The target is an addiction module toxin of the RelE/StbE family from Bacteroidales, or possibly one domain of it. The binder is a nanobody (VHH), numbered sequentially along its chain.

Target: MRIVWTEQAQEDMDKIYAFWHLQNAQYAVKLYNSFINEAERLLSFPQIGQLENLLQHRSENFRSLVINEHNKLIYTVEGEDIVIHMVWDCRQNPKKLIKKV

Starting nanobody: QVQLQESGGGLVQAGGSLRLSCAASGGVIILYIMAWFRQAPGKAREFAAGIRWNNGSTDYEDSVKGRFTISRDNAKNTMYLQMNSLKPEDTAVYYCAAVRLLNSRRGRSPSDYDYWGKGTQVTVSS

Predicted complex (target, then binder):
């Protein structure tokens, strides 16, 4: 198994890091590391994230892994790859999630 | 774009020590994996040691393990390679390399790294 971050997911990570770096550089690093560490849990437990309710009708079987009270990873298990499609802020309008996938 | 500058190479007798430095600029280095490669005369460029900047986790080629120590200084955006118990077979040009963590294939091949320094010569005499 390996973790694959799509271009969208990498951009999401960069934006989150840049935003928090301006506010609190130490927190930005801690947050960035937490996303990486939680994503790496999927190597041992690829189905630990729940099927994403707003995307359950989709054939891709999108799952979400909650990272903290504001953020989750949207991913799929694709053979030997765990594909991270985006990093989502749970405070956003849920309909935006449907549009972005 | 990340720019890398090595320093600290030189001539040293077998059994001696040397510390290489790699100063990084032009990027957000916390988002990178950095590594030292070396190229002996007539040989391919080979992985020696690597570090994930975000958490400090390290990786060593077997031939240098226990003798070389890779480290970082976040304040100076500088990676170091402390080389102890040097042998003539350690003679090489040593290169600093970097790749984005999230774009990394986690490999030890030169093709797994996007940014390179110009190299610094290390010569170990018997």

The site was largely helical, with target residues Q10, M13, D14, Y17, V29, Y32, N33 and I36 lying beside a strand bearing W5. The starting binder met it with all three CDRs and formed salt bridges to target D14 and E40. All structures and binding outcomes here are computational predictions, and none was measured experimentally.

## Round 1

I30V/N54D/R100Y was disfavored by the calculation. Binder I30 (CDR1) had packed against target Y17 and V29, N54 (CDR2) had hydrogen-bonded to target N33, and R100 (CDR3) had paired with target D14. The variant could not be placed reliably. Aspartate lacks asparagine's amide donor and tyrosine lacks arginine's charge, so either may have hurt.

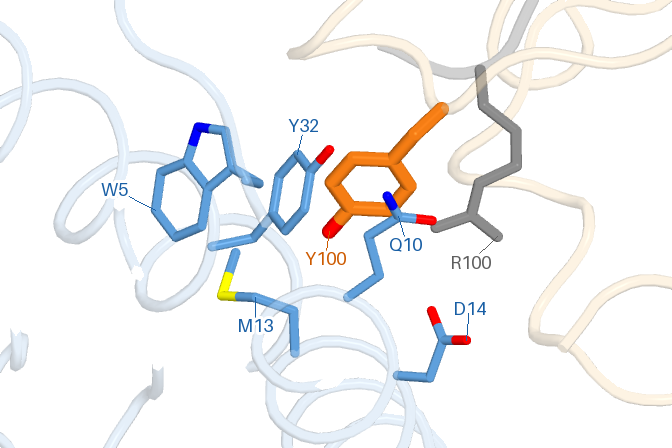
R100Y near target Q10, D14 and Y32, with the old side chain gray, the new one orange and target residues blue. Here and below, any dashes link polar atoms that lie close in one sampled model; a bond that most other predictions lack is treated as absent in the text.

## Round 2

With W53G/N103Q/D114S, predicted affinity increased, and all three mutations were carried forward. Binder positions 53 (CDR2) and 114 (CDR3) had no lasting target contact before or after, and 103 (CDR3) still only grazed target Q10. Binder R52 and R106 lost their salt bridges to target E40, and L101 loosened from target I36. These contacts did not explain the gain.

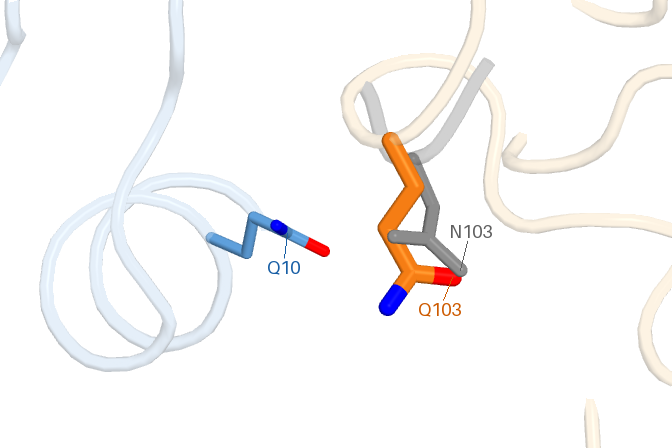
N103Q beside target Q10.

## Round 3

N54D/R100K/L102K was predicted to bind much more weakly, with no dependable pose. Binder L102 (CDR3) had nestled among target W5, Q10, M13 and I36, a mostly nonpolar patch where a charged lysine would probably be costly. The mutations also put the N54 hydrogen bond and R100 salt bridge at risk.

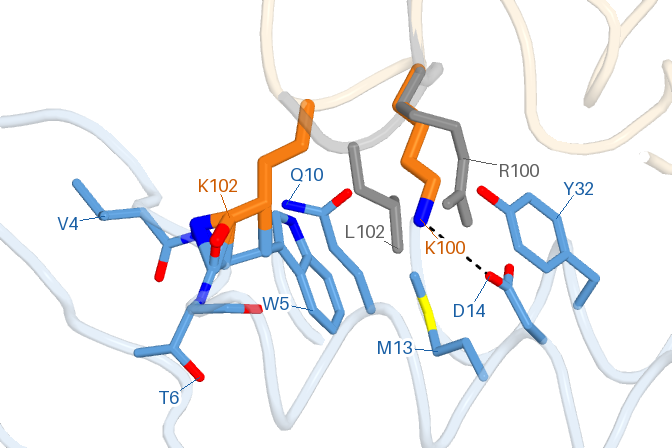
L102K and R100K near target W5, Q10, M13 and D14.

## Round 4

The predicted effect of L101F/Q103Y was strongly negative. These binder CDR3 positions had only brushed target I36 and Q10, respectively, yet no convincing pose remained. Aromatic rings on both sides of L102 may have crowded the loop.

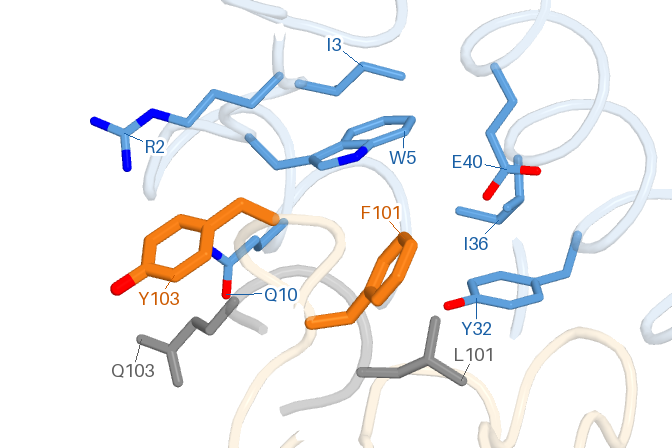
L101F and Q103Y near target W5, Q10 and I36.

## Round 5

Predicted affinity decreased sharply with I30R/N54D/L101I, and the complex was uncertain. Binder I30 lost its nonpolar side chain against target Y17, and N54 its amide at target N33, while L101 had been marginal. Every variant containing N54D had fared poorly, though it never appeared alone.

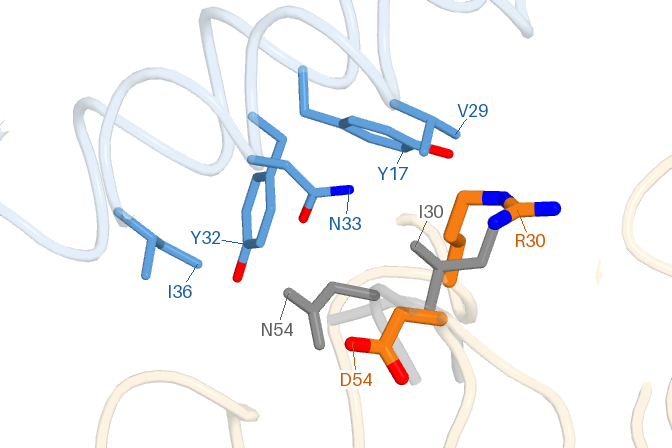
I30R and N54D near target Y17, V29, Y32 and N33.

## Round 6

The calculation disfavored L31F/L102F/Q103G. Binder F31 (CDR1) kept leucine's contacts with target Y17 and Y32 and added D14, F102 occupied the same patch as L102, and G103 lost touch with target Q10. The pose shifted, suggesting that the larger rings or the more flexible glycine altered the fit.

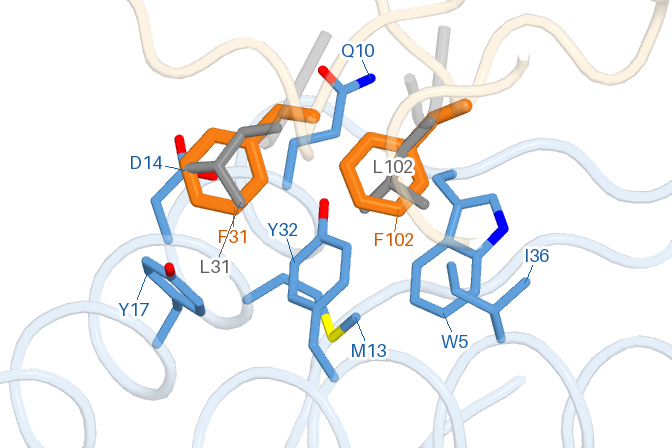
L102F and L31F near target W5, M13, D14, Y17 and Y32.

## Round 7

I30T/N54V/L102R was heavily disfavored by the calculation and gave no reliable pose. It put a polar group against target Y17, removed the binder amide that bonded to target N33, and brought charge to the patch around target W5 and M13. Any of these could have been responsible.

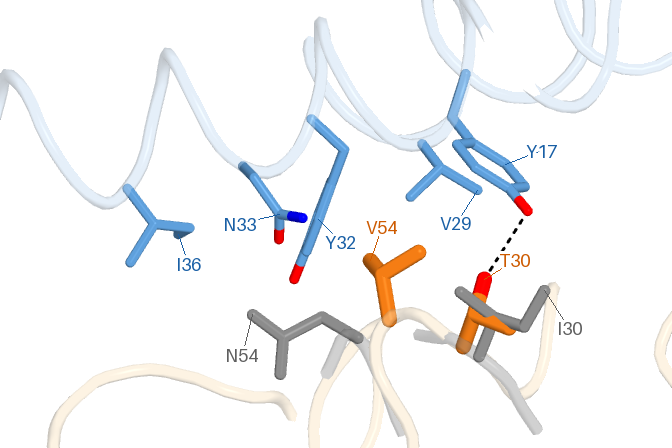
N54V and I30T near target Y17, V29 and N33.

## Round 8

For L101Y/Q103L, predicted affinity decreased greatly. The binder's light contacts with target I36 and Q10 gave way to an uncertain complex. As in round 4, position 101 had become aromatic and 103 had lost its amide, so the two effects could not be separated.

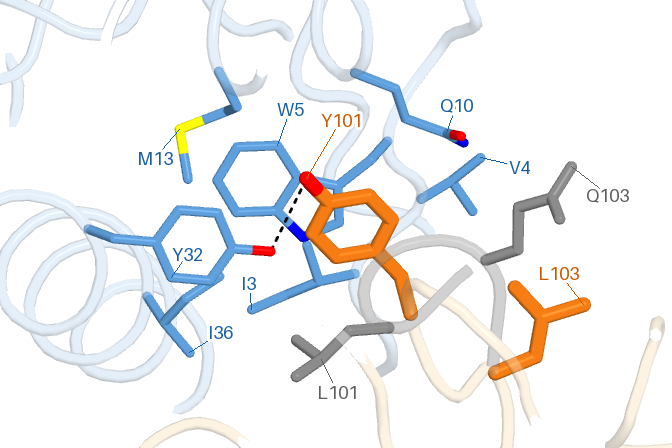
L101Y and Q103L near target W5, Q10 and I36.

## Round 9

I30L/L31V/R100N was predicted to bind far more weakly. Binder L30 still lay against target Y17 and also reached V29, while V31 retained Y17 and Y32. The shorter, neutral N100 only skimmed target D14 and Y32. The lost salt bridge was the likeliest cause, although the smaller residue at 31 may have contributed.

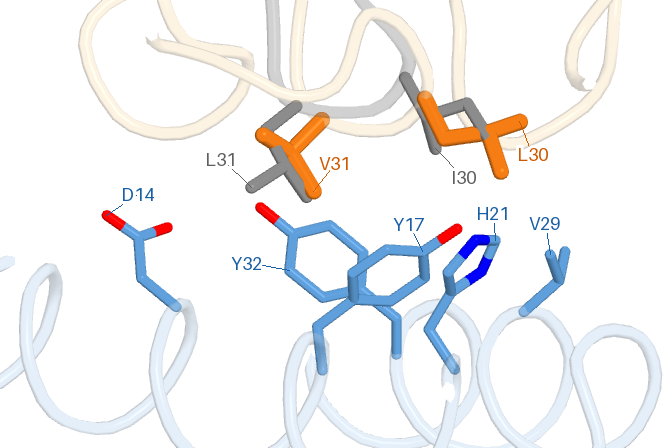
L31V and I30L near target Y17, V29 and Y32.

## Round 10

The predicted effect of I30V/I33V was positive, and this became the best design so far. Binder V30 kept the contact with target Y17, position 33 (CDR1) stayed off the target, and Q103 now packed against target Q10. Trimming these side chains may have let the loops settle. The result also suggested that I30V was not the problem in round 1.

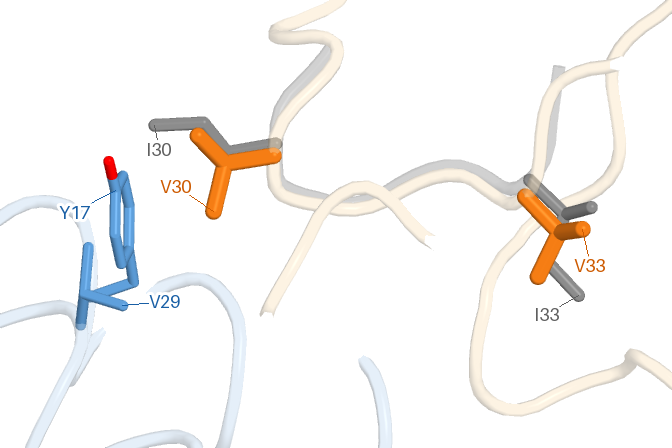
I30V and I33V with target Y17 and V29.

## Round 11

V28A/N54G/L101I lowered predicted affinity. Packing grew in places: binder A28 (CDR1) and I101 sat closer to target Y17 and I36, respectively, and V30 reached target V29. However, G54 kept only the backbone hydrogen bond to target N33. Losing asparagine's side-chain bond and its packing against target Y32 and N33 probably outweighed those additions.

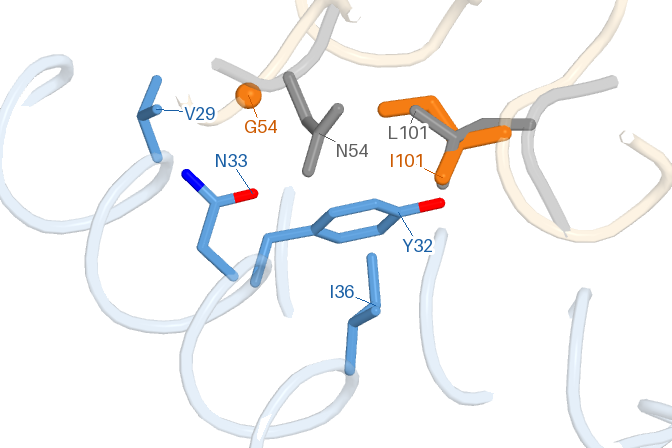
N54G and L101I near target Y32, N33 and I36.

## Round 12

The calculation strongly disfavored V30W/L31Y/N55I, leaving no trustworthy pose. Binder V30 and L31 had both rested on target Y17, and N55 (CDR2) had been at the edge of target N33. Adjacent large rings may have overfilled the space by Y17, but no single mutation could be blamed.

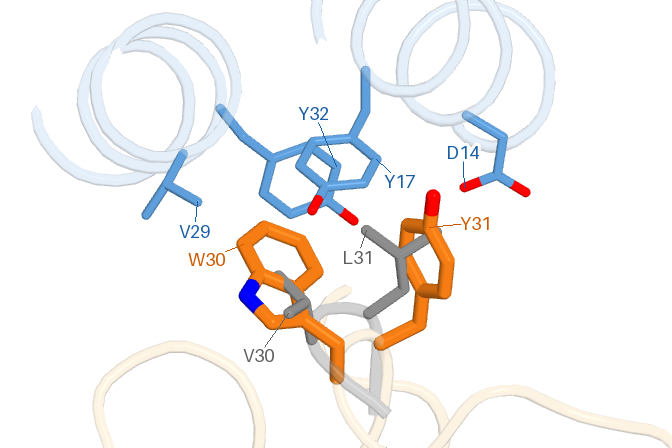
L31Y and V30W near target D14, Y17, V29 and Y32.

## Round 13

L101F/L102Y/R105N had a large negative predicted effect. In a shifted pose, binder F101 took over the patch at target W5, Q10, M13 and I36, leaving Y102 just grazing target I3 and Q103 no longer packed against Q10. N105 (CDR3) removed a positive charge near target R2, binder R52 regained its bridge to target E40, and N54 reached I36. Evidently these did not make up for the rearranged loop.

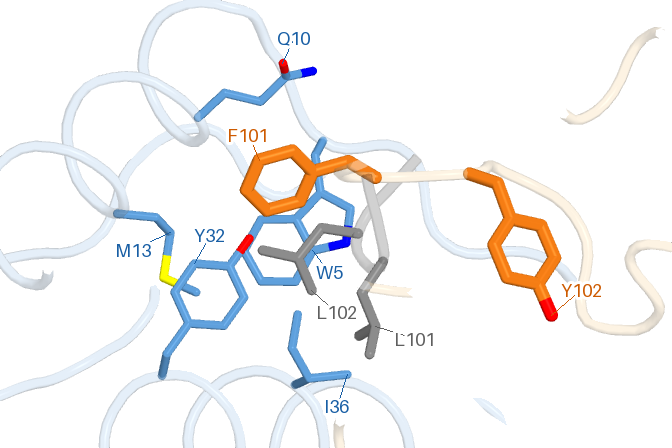
L102Y and L101F near target W5, M13 and I36, with the old binder laid onto the new pose.

## Round 14

Predicted affinity decreased steeply with L31F/N54L/R105Y, and the binder could not be positioned with confidence. Position 31 had packed against target Y17 and Y32, and R105 had sat near the like-charged target R2. Leucine at 54 could not reproduce asparagine's side-chain hydrogen bond to target N33, a plausible source of the loss.

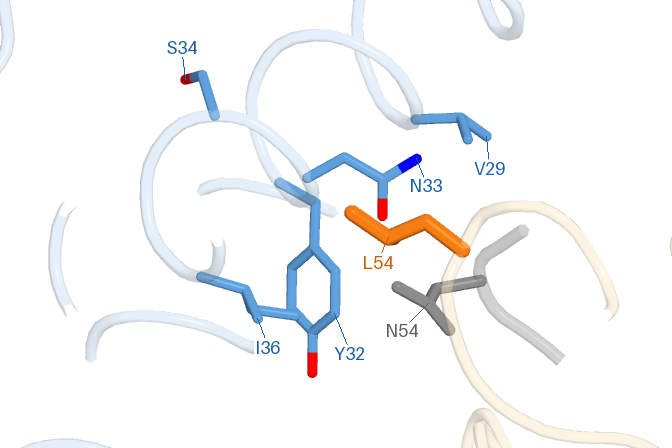
N54L near target Y32 and N33, with the variant laid onto the earlier design's pose.

## Round 15

L31Y/R52K/Q103N was predicted to bind more tightly and became the best design so far. Binder Y31 kept target Y17 and Y32, and also packed against D14 and hydrogen-bonded to its backbone, which neither leucine nor phenylalanine can do with its side chain. The restored N103 left target Q10 to lie along V4 and W5, bonding to the W5 backbone. Binder V30 added target Y32, while position 52 (CDR2) remained off the target. The new hydrogen bonds probably helped, and round 12's loss now seemed more likely due to V30W, N55I or the combination.

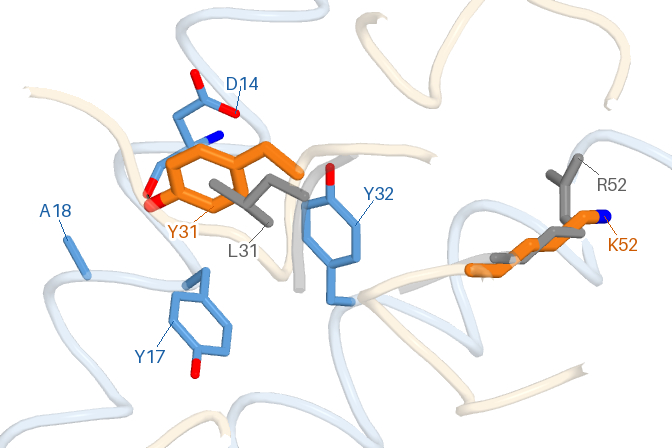
L31Y and R52K with target D14, Y17, A18 and Y32.

## Round 16

N55D/L101D was strongly disfavored by the calculation, with no credible pose. Binder N55 had lightly touched target N33, and L101 target Y32 and I36. A carboxylate beside those largely nonpolar side chains may have been hard to accommodate, though N55D could also have contributed.

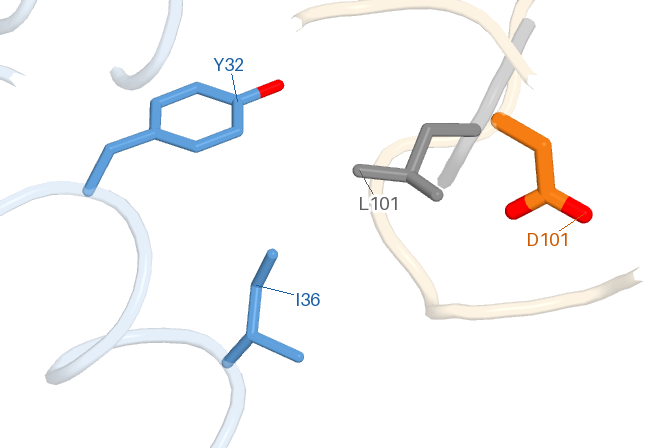
L101D near target Y32 and I36, with the variant laid onto the earlier design's pose.

## Round 17

With N55D/N103Q, the predicted effect was markedly negative. Binder D55 still only brushed target N33, but Q103 returned to target Q10, giving up V4, W5 and the backbone bond. Binder N54 also lost its backbone hydrogen bond to N33, and R105 again approached target R2. The shorter amide seemed to suit the strand in this design, but N103Q had been part of the gain in round 2, so context or N55D may have mattered.

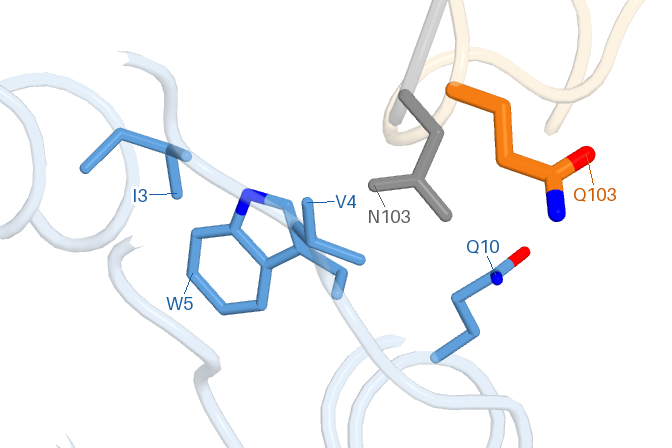
N103Q near target V4, W5 and Q10.

## Round 18

N54F/R100L/L102V was predicted to bind far more weakly and yielded no reliable complex. It removed the binder's amide at target N33 and the arginine that bonded to target Q10 and D14, and shortened the side chain against target W5 and M13. Several central contacts were thus at stake together.

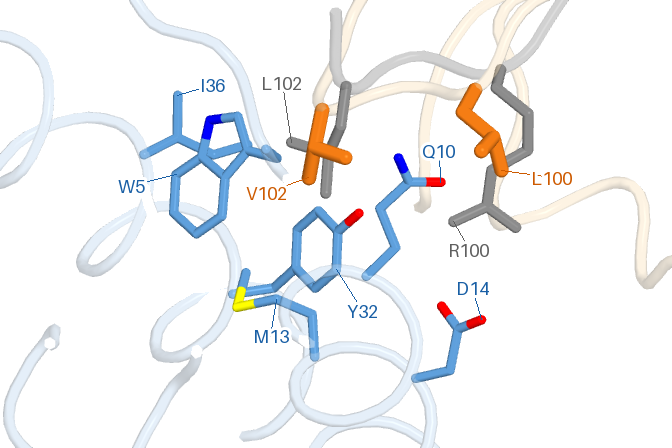
L102V and R100L near target W5, Q10, M13, D14 and I36.

## Final design and target preferences

The best design overall came from round 15 and differed from the start by I30V/L31Y/I33V/R52K/W53G/D114S. It was predicted to bind much more tightly than the start, with moderate confidence in the modelled interface.

Final nanobody: QVQLQESGGGLVQAGGSLRLSCAASGGVIVYYVMAWFRQAPGKAREFAAGIKGNNGSTDYEDSVKGRFTISRDNAKNTMYLQMNSLKPEDTAVYYCAAVRLLNSRRGRSPSDYSYWGKGTQVTVSS

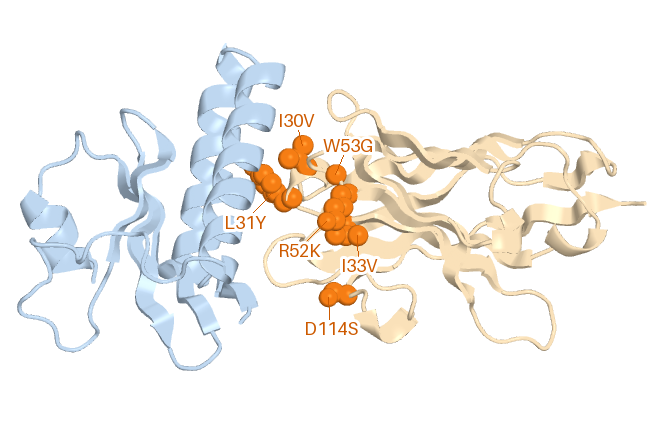
The final complex, with the target pale blue, the binder pale orange and side chains that differ from the start as orange spheres.

The predictions favored a compact nonpolar residue at binder position 30 against target Y17 and Y32, and tyrosine at 31 to pack there while bonding to the D14 backbone. They favored asparagine at 54 for target N33, arginine at 100 for target D14 and Q10, and leucine at 102 for the patch around target W5, M13 and I36. In the final setting, asparagine at 103 suited the target's V4–W5 strand. Salt bridges to target E40 appeared dispensable.

The calculations argued against replacing binder N54, R100 or L102, against aromatic or acidic residues at 101, against aspartate at 55, and against tryptophan or polar residues at 30. Because mutations always came in groups, these preferences remained inferences about each position.